Nanobody variants against a SnoaL-like domain

An arginine sits on a helix of the target, a positive charge among the leucines of the site examined here. The target is a SnoaL-like domain-containing protein from Gemmatimonadota, and the binder is a nanobody. All structures are computed, and each effect rests on a model's rating of the interface, not on a measurement.

Target sequence: MAPPDPHRAVIDRYLAAYNGFNVPGMLEVLHPEVEFRNLAGGEVTAEAHGRAEFRALAERAVTLFRSRRQAVRGYRAEGERAWITVEYEGVLAADLGPELRAGDTLRLTGRSTFVFRDGLIAELVDES

Starting nanobody: EVQLVESGGGLVQAGGSLRLSCVASGINVDYLNIAWYRQPPGNERDWVATITPVLIKYADSVKGRFTVSRDNAKNTLYLQMNSLEPEDTATYYCWDIILDIWGQGTLVTVSS

Modelled complex:
């Protein structure tokens, strides 16, 4: 039996917290100087510099969904970097447009890139 | 107090381009969930695009011609409008969906 991958363990904790709307849990695995970006269709839709900005962004994002879940489909790690592919499913809590009604289920496939420093997530880029 | 101010409208020939700006101001301005709407003369507001922290969606009528982007350092959202058609003539509004705040609008006129 191979030993646990410490980067994968940290990612799993992050995603469990994400899926459970546990913003404090997400922050526990982030480096204080974390750099975060989300890209959709190649455009930056959100970014945060440091834990405080990340907290504010994460707390706002929680209000958009009745439920949300990222499930890992693929995983690769090399040095202090890791990459995942994910299936995202979320049920909207608010109307965001004609094709984005409250109660609608969003399904997306995405990729996330992690850079670790001091055993914590120091960079996170989500792409879809 | 949170405010949204659109700018960049004007007169442009069919086939041309314009870039609209939506500038957000106020303490702890969110502007994470913003929609662009447009109101053609004598008509109701039509949805153009929505940007959230997670995704961007466009109305079918503008897909491939319009692009939404952000500059977080300036608290500014952009609507890049290419290949403009006379049917794109409208007053364009940005709307913070969560705060339910609309900008005052900027007029775009596309002449043939």
């Amino acid at each position: 039996m191979a030993p646990p991958d410490p980067h994968r363990a940290v990612i799993d904790r992050y995603l469990a917290a994400y899926n459970g709307f546990n913003v404090p849990g997400m922050l526990e695995v982030l480096h204080p100087e974390v750099e975060f970006r989300n890209l959709a269709g190649g455009e930056v839709t959100a970014e945060a510099h440091g834990r405080a900005e990340f907290r504010a962004l994460a707390e706002r994002a929680v209000t958009l969904f009745r439920s949300r879940r990222q499930a890992v489909r693929g995983y690769r790690a090399e040095g202090e970097r890791a990459w995942i592919t994910v299936e995202y499913e979320g049920v909207l809590a608010a109307d965001l447009g004609p094709e984005l009604r409250a109660g609608d289920t969003l399904r997306l496939t995405g990729r996330s890139t992690f850079v670790f420093r001091d055993g914590l997530i120091a960079e996170l880029v989500d792409e879809s | 107090e949170v405010q949204l101010v659109e700018s960049g409208g004007g007169l442009v020939q069919a086939g041309g381009s314009l870039r609209l700006s939506c500038v957000a101001s106020g303490i702890n301005v969110d502007y994470l969930n913003i929609a662009w709407y447009r109101q053609p003369p004598g008509n109701e507001r039509d949805w153009v695009a929505t940007i959230t922290p997670v995704l961007i969606k466009y109305a079918d009528s503008v897909k491939g011609r319009f692009t939404v982007s952000r500059d977080n350092a300036k608290n500014t959202l952009y609507l890049q409008m290419n290949s403009l058609e006379p049917e794109d003539t409208a007053t364009y509004y940005c709307w913070d969906i969560i705060l339910d705040i609309w900008g005052q609008g900027t007029l775009v006129t596309v002449s043939s």

Numbering runs sequentially along each chain, with no antibody scheme. Mutations are always in the binder, and target residues are marked as such. Each variant is built on the baseline, the best design so far, and compared with it. Unless a variant replaces the baseline, its mutations are dropped.

1. What does V54P+K57D+I98L do? In the binding loop CDR2, V54 lies against target F65 and hydrogen-bonds through its backbone to target N38, while K57 rests on target L100. I98, in CDR3, grazes target R60 and L64. Result: a large predicted loss. No reliable pose emerges, so contacts cannot show which mutation is responsible.

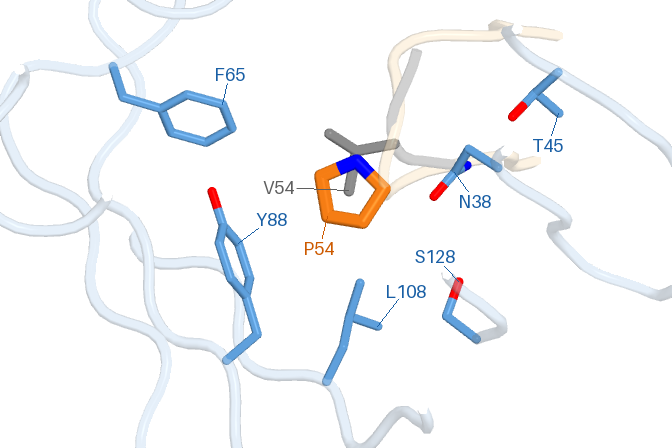
V54P near target N38, F65 and S128, with the old side chain gray, the new one orange and target residues blue. Dashes in these pictures mark polar contacts in a single prediction; some don't hold up in repeat predictions, and the text doesn't count them.

2. How does L32E+T52S+Y58Q fare? L32, in CDR1, packs against target L57 and R60. T52 brushes target T45 and L96, and Y58 has no lasting contact. Result: the variant scores below the baseline. E32 forms a salt bridge with target R60, but D30 loses its own. Moving the charge pair may not repay the loss of leucine's nonpolar packing.

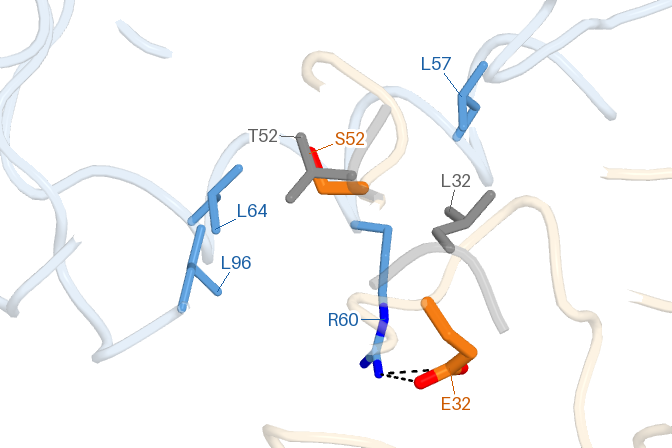
L32E+T52S with target L57, R60, L64 and L96.

3. What about L32I+T52N? Again, L32 meets target L57 and R60, and T52 lies at the edge of target T45 and L96. Result: binding is predicted to diminish sharply. The complex cannot be modelled with confidence, leaving the cause open.

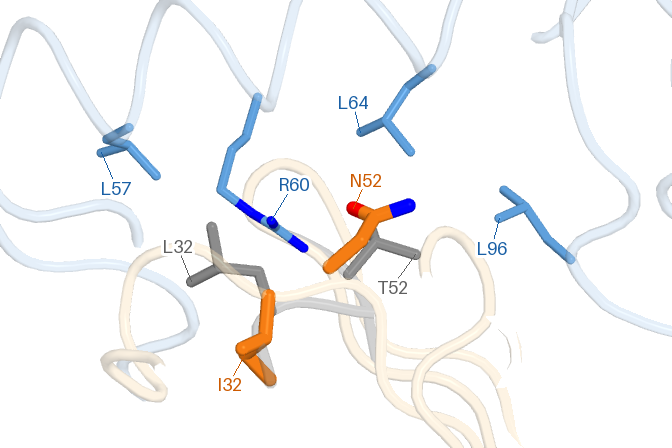
L32I+T52N beside target L57, R60 and L64.

4. What follows from P53Q+K57L? P53 touches target L57 and L64, and its backbone bonds to target N38 and T45. K57 lies on target L100. Result: a predicted gain, and this becomes the baseline. Q53 keeps those backbone bonds, packs against target A46, L57 and A61, and bonds to the backbone of target L57. The binder's new L57 meets target L96, plausibly a better match for leucine than for charged lysine. Either mutation could account for the gain, which comes even though D30 loses its salt bridge to target R60.

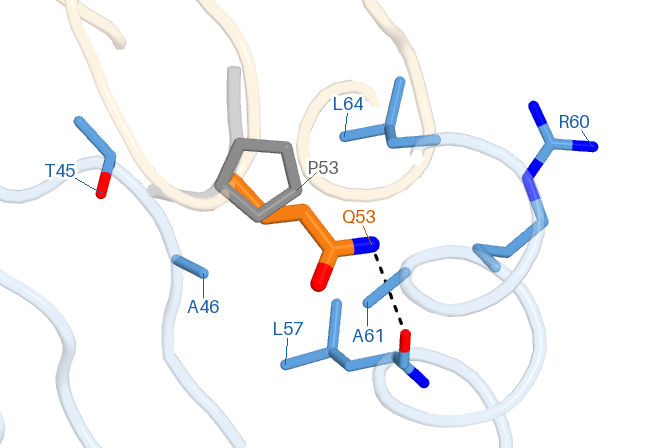
P53Q among target T45, A46, L57 and A61.

5. Does I51S+L57I make a difference? I51 contacts target T45, and binder L57 contacts target L96. Result: the score is essentially unchanged, and the baseline stays. S51 has no steady partner, while I57 reaches both target L96 and L100. The mutations may each be tolerated, or they may offset one another.

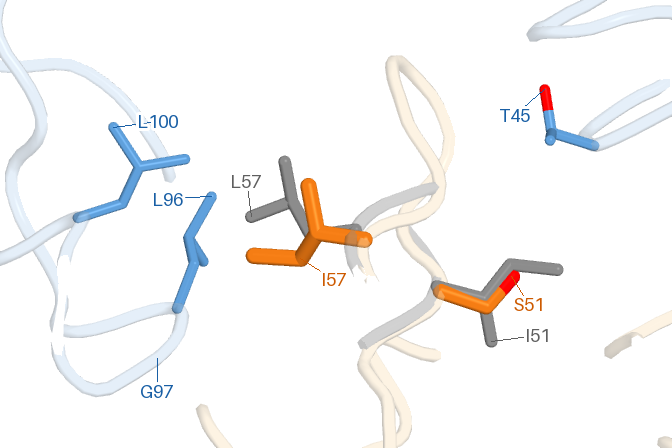
I51S+L57I with target T45, L96 and L100.

6. How does the interface respond to D30L+N33D+I97A? D30 bonds to the backbone of target E47, close to that residue's like charge. N33 touches target L64, and I97 touches target L96. Result: the combination is predicted to impair binding greatly. L30 trades the hydrogen bond for packing, A97 only skims target D95, and binder L55 and L57 lose target L96. Both D33 and binder D96 form salt bridges with target R60, which apparently cannot make up for the lost nonpolar contact.

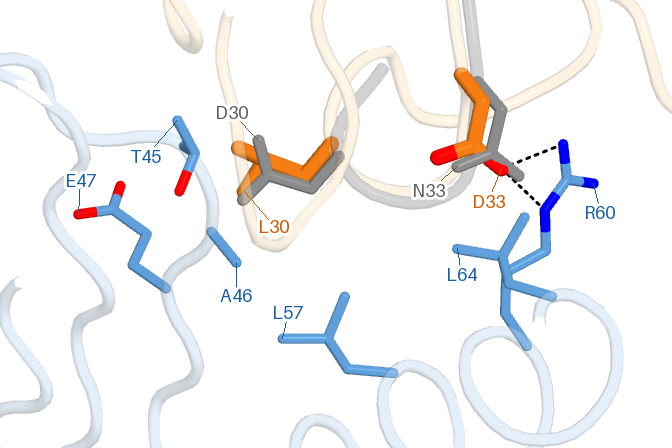
D30L+N33D near target E47, R60 and L64.

7. What comes of Y31W+T50M? Y31 lies along target A56, L57 and R60, with a backbone bond to the last. T50 packs against target L96 and bonds to its backbone. Result: the variant scores far below the baseline. W31 finds no stable contact. M50 reaches target L96 and L100, but has no hydroxyl and loses the bond. Both larger side chains may fit poorly.

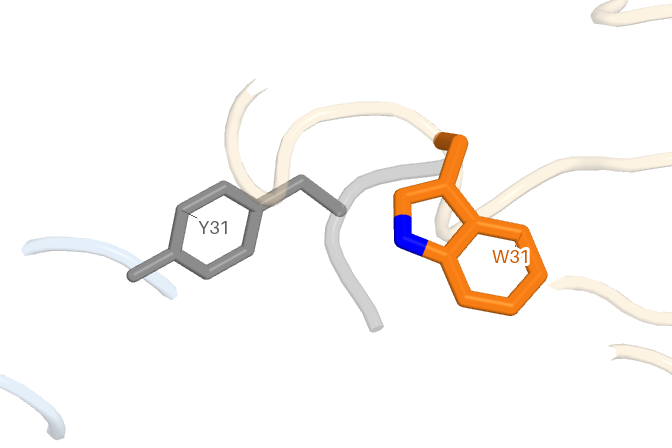
Y31W with the old binder laid onto the new pose and no target residue close enough to draw.

8. What is the effect of T52D+L55I? T52 now sits against target L64, and L55 against target L96 and L106. Result: a large predicted loss. I55 keeps its partners and adds target L108, but D52 makes only glancing contacts. A carboxylate between leucines is a likely cost, since it would shed water without finding an opposite charge.

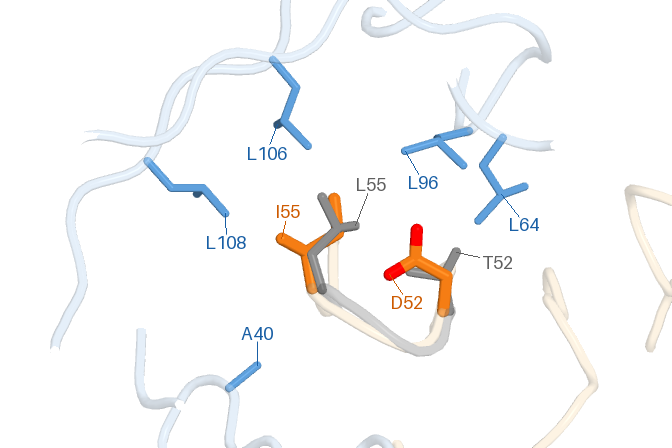
T52D+L55I with target L64, L96, L106 and L108.

9. And T52H+L55G? The same residues change, T52 at target L64 and L55 at target L96 and L106. Result: the pair is predicted to diminish binding greatly. No dependable pose is found. Histidine may crowd its neighbours while glycine removes a nonpolar anchor, though no contacts confirm this.

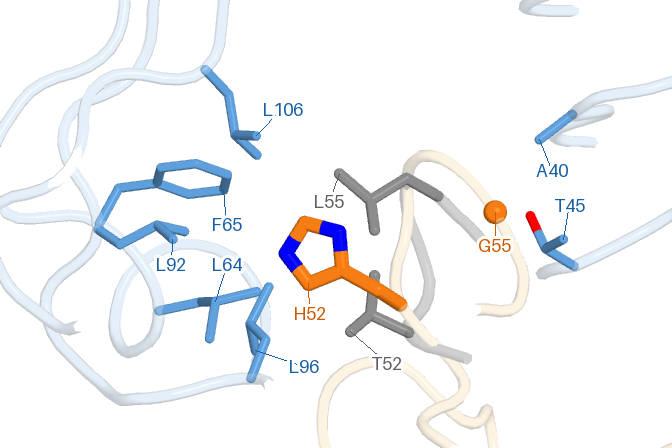
T52H+L55G near target L64, L96 and L106.

10. Where does Y31G+Q53V+V54P lead? Y31 covers target A56, L57 and R60. Q53 touches target A46, L57 and A61, with backbone bonds to target N38 and T45. V54 also bonds to target N38. Result: the variant is predicted to boost binding and becomes the baseline. V53 keeps its backbone bonds and packs against target N38 and A46. P54 nestles against target L64, F65 and L106, its backbone bonding to target S128. G31 makes little contact, but the backbones of N28 and D30 now bond to target R60, perhaps because glycine lets CDR1 settle closer. V54P was also in variant 1, so a mutation cannot be judged apart from its companions.

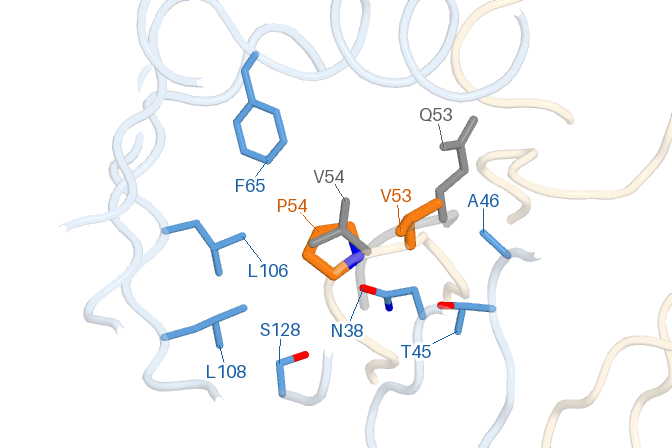
Q53V+V54P with target N38, A46, F65, L106 and S128.

11. What does D30N+I97L change? D30 packs against target A46, E47 and L57, and hydrogen-bonds to target R60 and the backbone of target E47. I97 only brushes target A94, D95 and L96. Result: a predicted gain, giving a new baseline. N30 retains both bonds without placing a negative charge beside target E47, and L97 packs against target L96. Elsewhere, L55 gains target L108, I56 gains target A40, and I98 gains target L64. Less repulsion and better packing could both contribute.

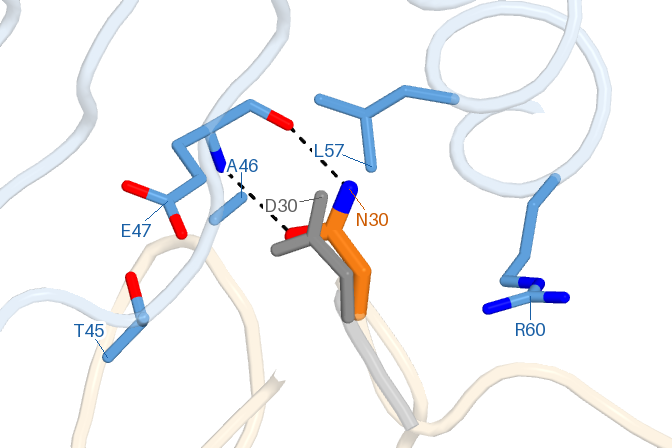
D30N near target E47, L57 and R60.

12. How does G31P+I51R+I56G compare? G31 lightly touches target T45, A46, L57 and R60. I51 rests on target T45, and I56 spans target A40, E43 and T45. Result: it scores far below the baseline. R51 still meets target T45, but P31 and G56 have no steady contacts. N28 loses its bond to target R60, and N30 its bond to target E47. Proline may distort CDR1 while glycine leaves the target's strands uncovered.

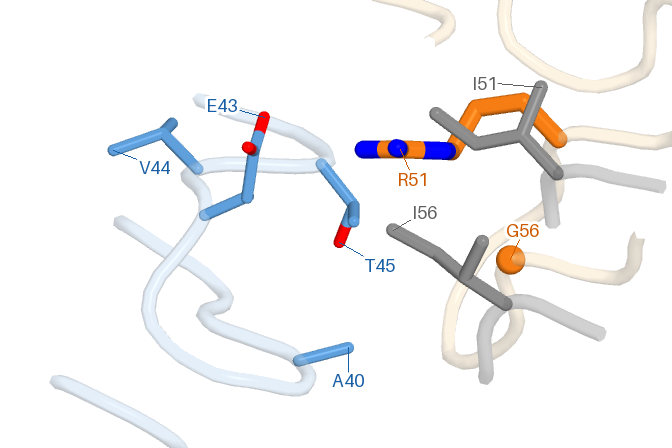
I51R+I56G beside target A40, E43 and T45.

13. What happens with L32Y+T50L+I98L? L32 lies against target R60, T50 bonds to the backbone of target L96, and I98 contacts target T63 and L64. Result: binding is predicted to be greatly impaired. Y32 still meets target R60, but L98 scarcely reaches target T63. L50 keeps the packing on target L96 and loses the bond, as M50 did, which suggests that threonine's hydroxyl matters.

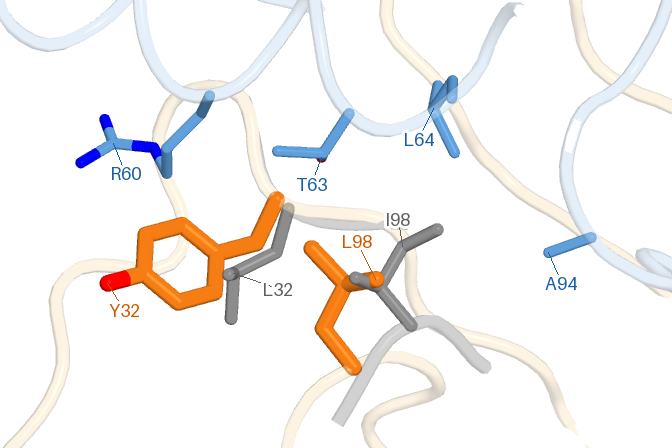
L32Y+I98L with target R60, T63 and L64.

14. What does I27T+G31N bring? I27 grazes target R60, and G31 sits loosely by target T45, A46, L57 and R60. Result: a large predicted loss. T27 has no steady contact. N31 packs against target R60, which loses its bonds to the backbones of N28 and N30 as well as its contact with L32. A side chain at position 31 may displace the loop from the arginine.

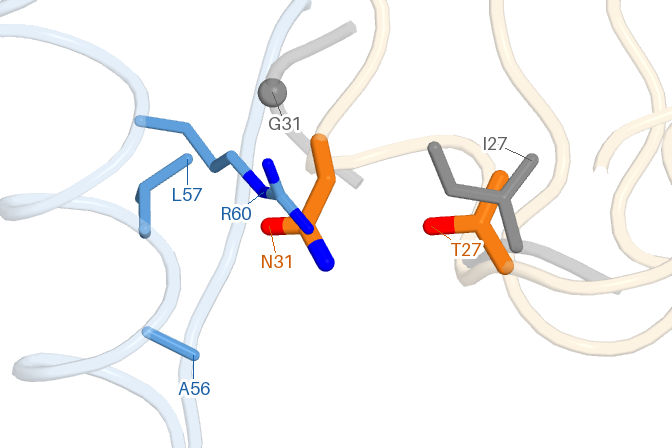
I27T+G31N near target A56, L57 and R60, with the old binder laid onto the new pose.

15. How about G31I+L55I? G31 makes only light contact around target L57 and R60, while L55 meets target L106 and L108. Result: the variant is predicted to diminish binding. I31 packs against target L57 and R60, yet the same two backbone bonds disappear, again suggesting that this loop arrangement suits glycine. I55 keeps target L106 but loses target L108.

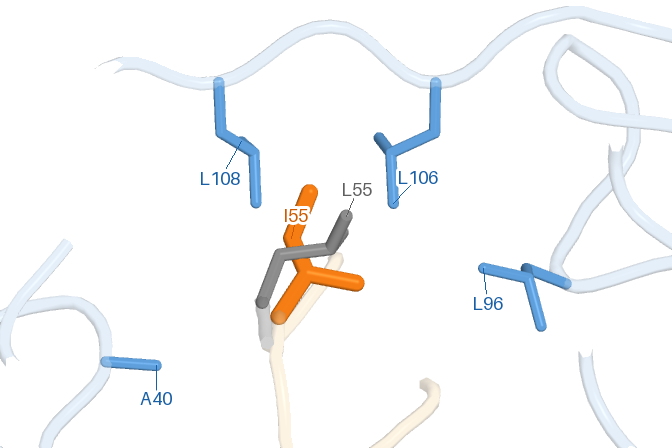
L55I with target L96, L106 and L108.

16. What is the outcome of I56P+I98V? I56 covers target A40, E43 and T45, and I98 lies against target T63 and L64. Result: the pair scores far below the baseline. P56 holds no contact, the shorter V98 barely reaches its partners, and P54 loses target L64 and F65. Proline may bend CDR2 out of position.

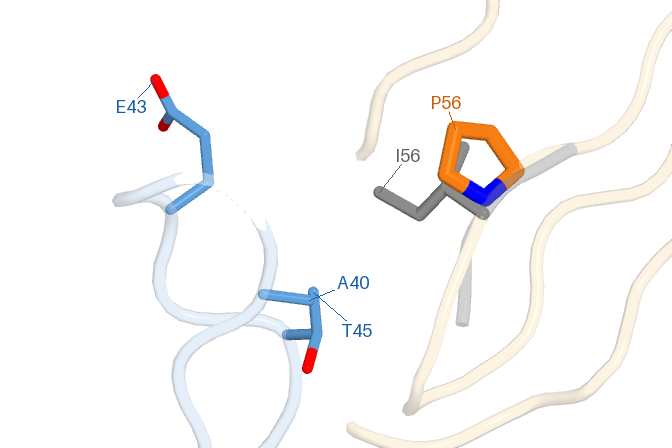
I56P beside target A40, E43 and T45.

17. What does T52M+I56N produce? T52 sits between target L64 and L96, and I56 lies across target A40, E43 and T45. Result: a large predicted loss. With no trustworthy pose, contacts offer no explanation. Methionine may be too long here, and asparagine may be a poor substitute for isoleucine's nonpolar surface.

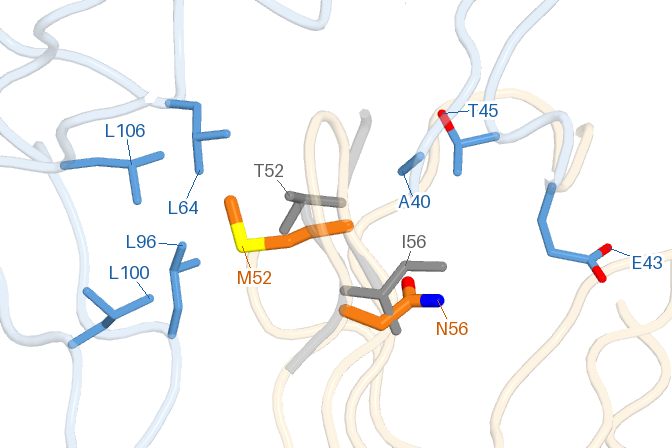
T52M+I56N near target A40, T45, L64 and L96.

18. How does N30V+L32M+L55Y turn out? N30 bonds to target R60 and the backbone of target E47. L32 packs against target R60, and L55 against target L106 and L108. Result: the variant is predicted to impair binding. V30 touches target E53 and L57 but loses the bond to target E47, and M32 only skims target R60. Y55 adds target F65 and L96, while W47 loses its bond to target L96 and P54 its bond to target S128. The ring's bulk may disturb its neighbours.

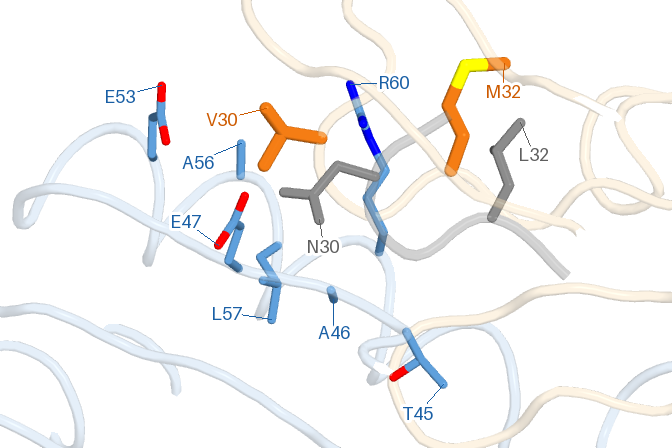
N30V+L32M with target E47, E53, L57 and R60.

The best design is variant 11, which differs from the start by D30N+Y31G+P53V+V54P+K57L+I97L. Its interface is modelled with confidence and represents a large predicted gain over the starting nanobody.

Final nanobody: EVQLVESGGGLVQAGGSLRLSCVASGINVNGLNIAWYRQPPGNERDWVATITVPLILYADSVKGRFTVSRDNAKNTLYLQMNSLEPEDTATYYCWDLILDIWGQGTLVTVSS

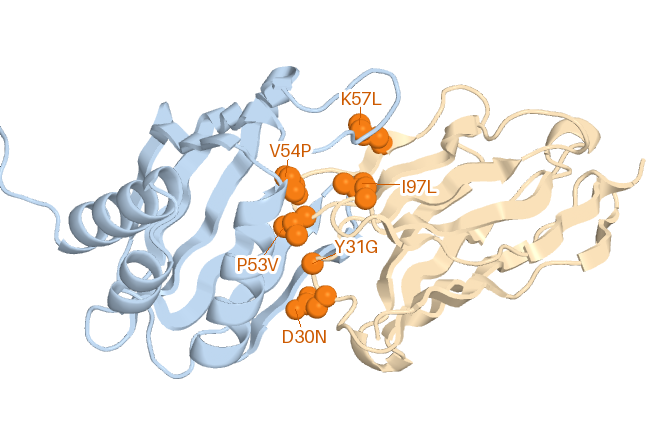
The whole final complex, with the target pale blue, the binder pale orange and side chains that differ from the start as orange spheres.

What does this target want from a binder? No mutation is tested alone, so these preferences are inferences. The predictions favor a CDR2 that carries the interface with compact, mostly nonpolar side chains: V53 at target N38 and A46, P54 at target L64 and F65, L55 at target L106 and L108, and I56 across target A40, E43 and T45. Small T52 fits between target L64 and L96, and T50 offers a hydroxyl to the backbone of target L96. Leucine or isoleucine suits binder position 57, near target L100, while L97 and I98 extend the packing to target L96, T63 and L64. In CDR1, the predictions favor neutral N30 beside target E47, glycine at 31 and leucine at 32, with the loop's backbone bonding to target R60.

They disfavor larger or charged residues at binder position 52, removal of the hydroxyl at 50, replacement of L55 or I56, and a side chain at 31 once the loop has settled. Salt bridges to target R60 are not worth pursuing at the expense of packing or hydrogen bonds, since every variant that forms a new one scores below its baseline.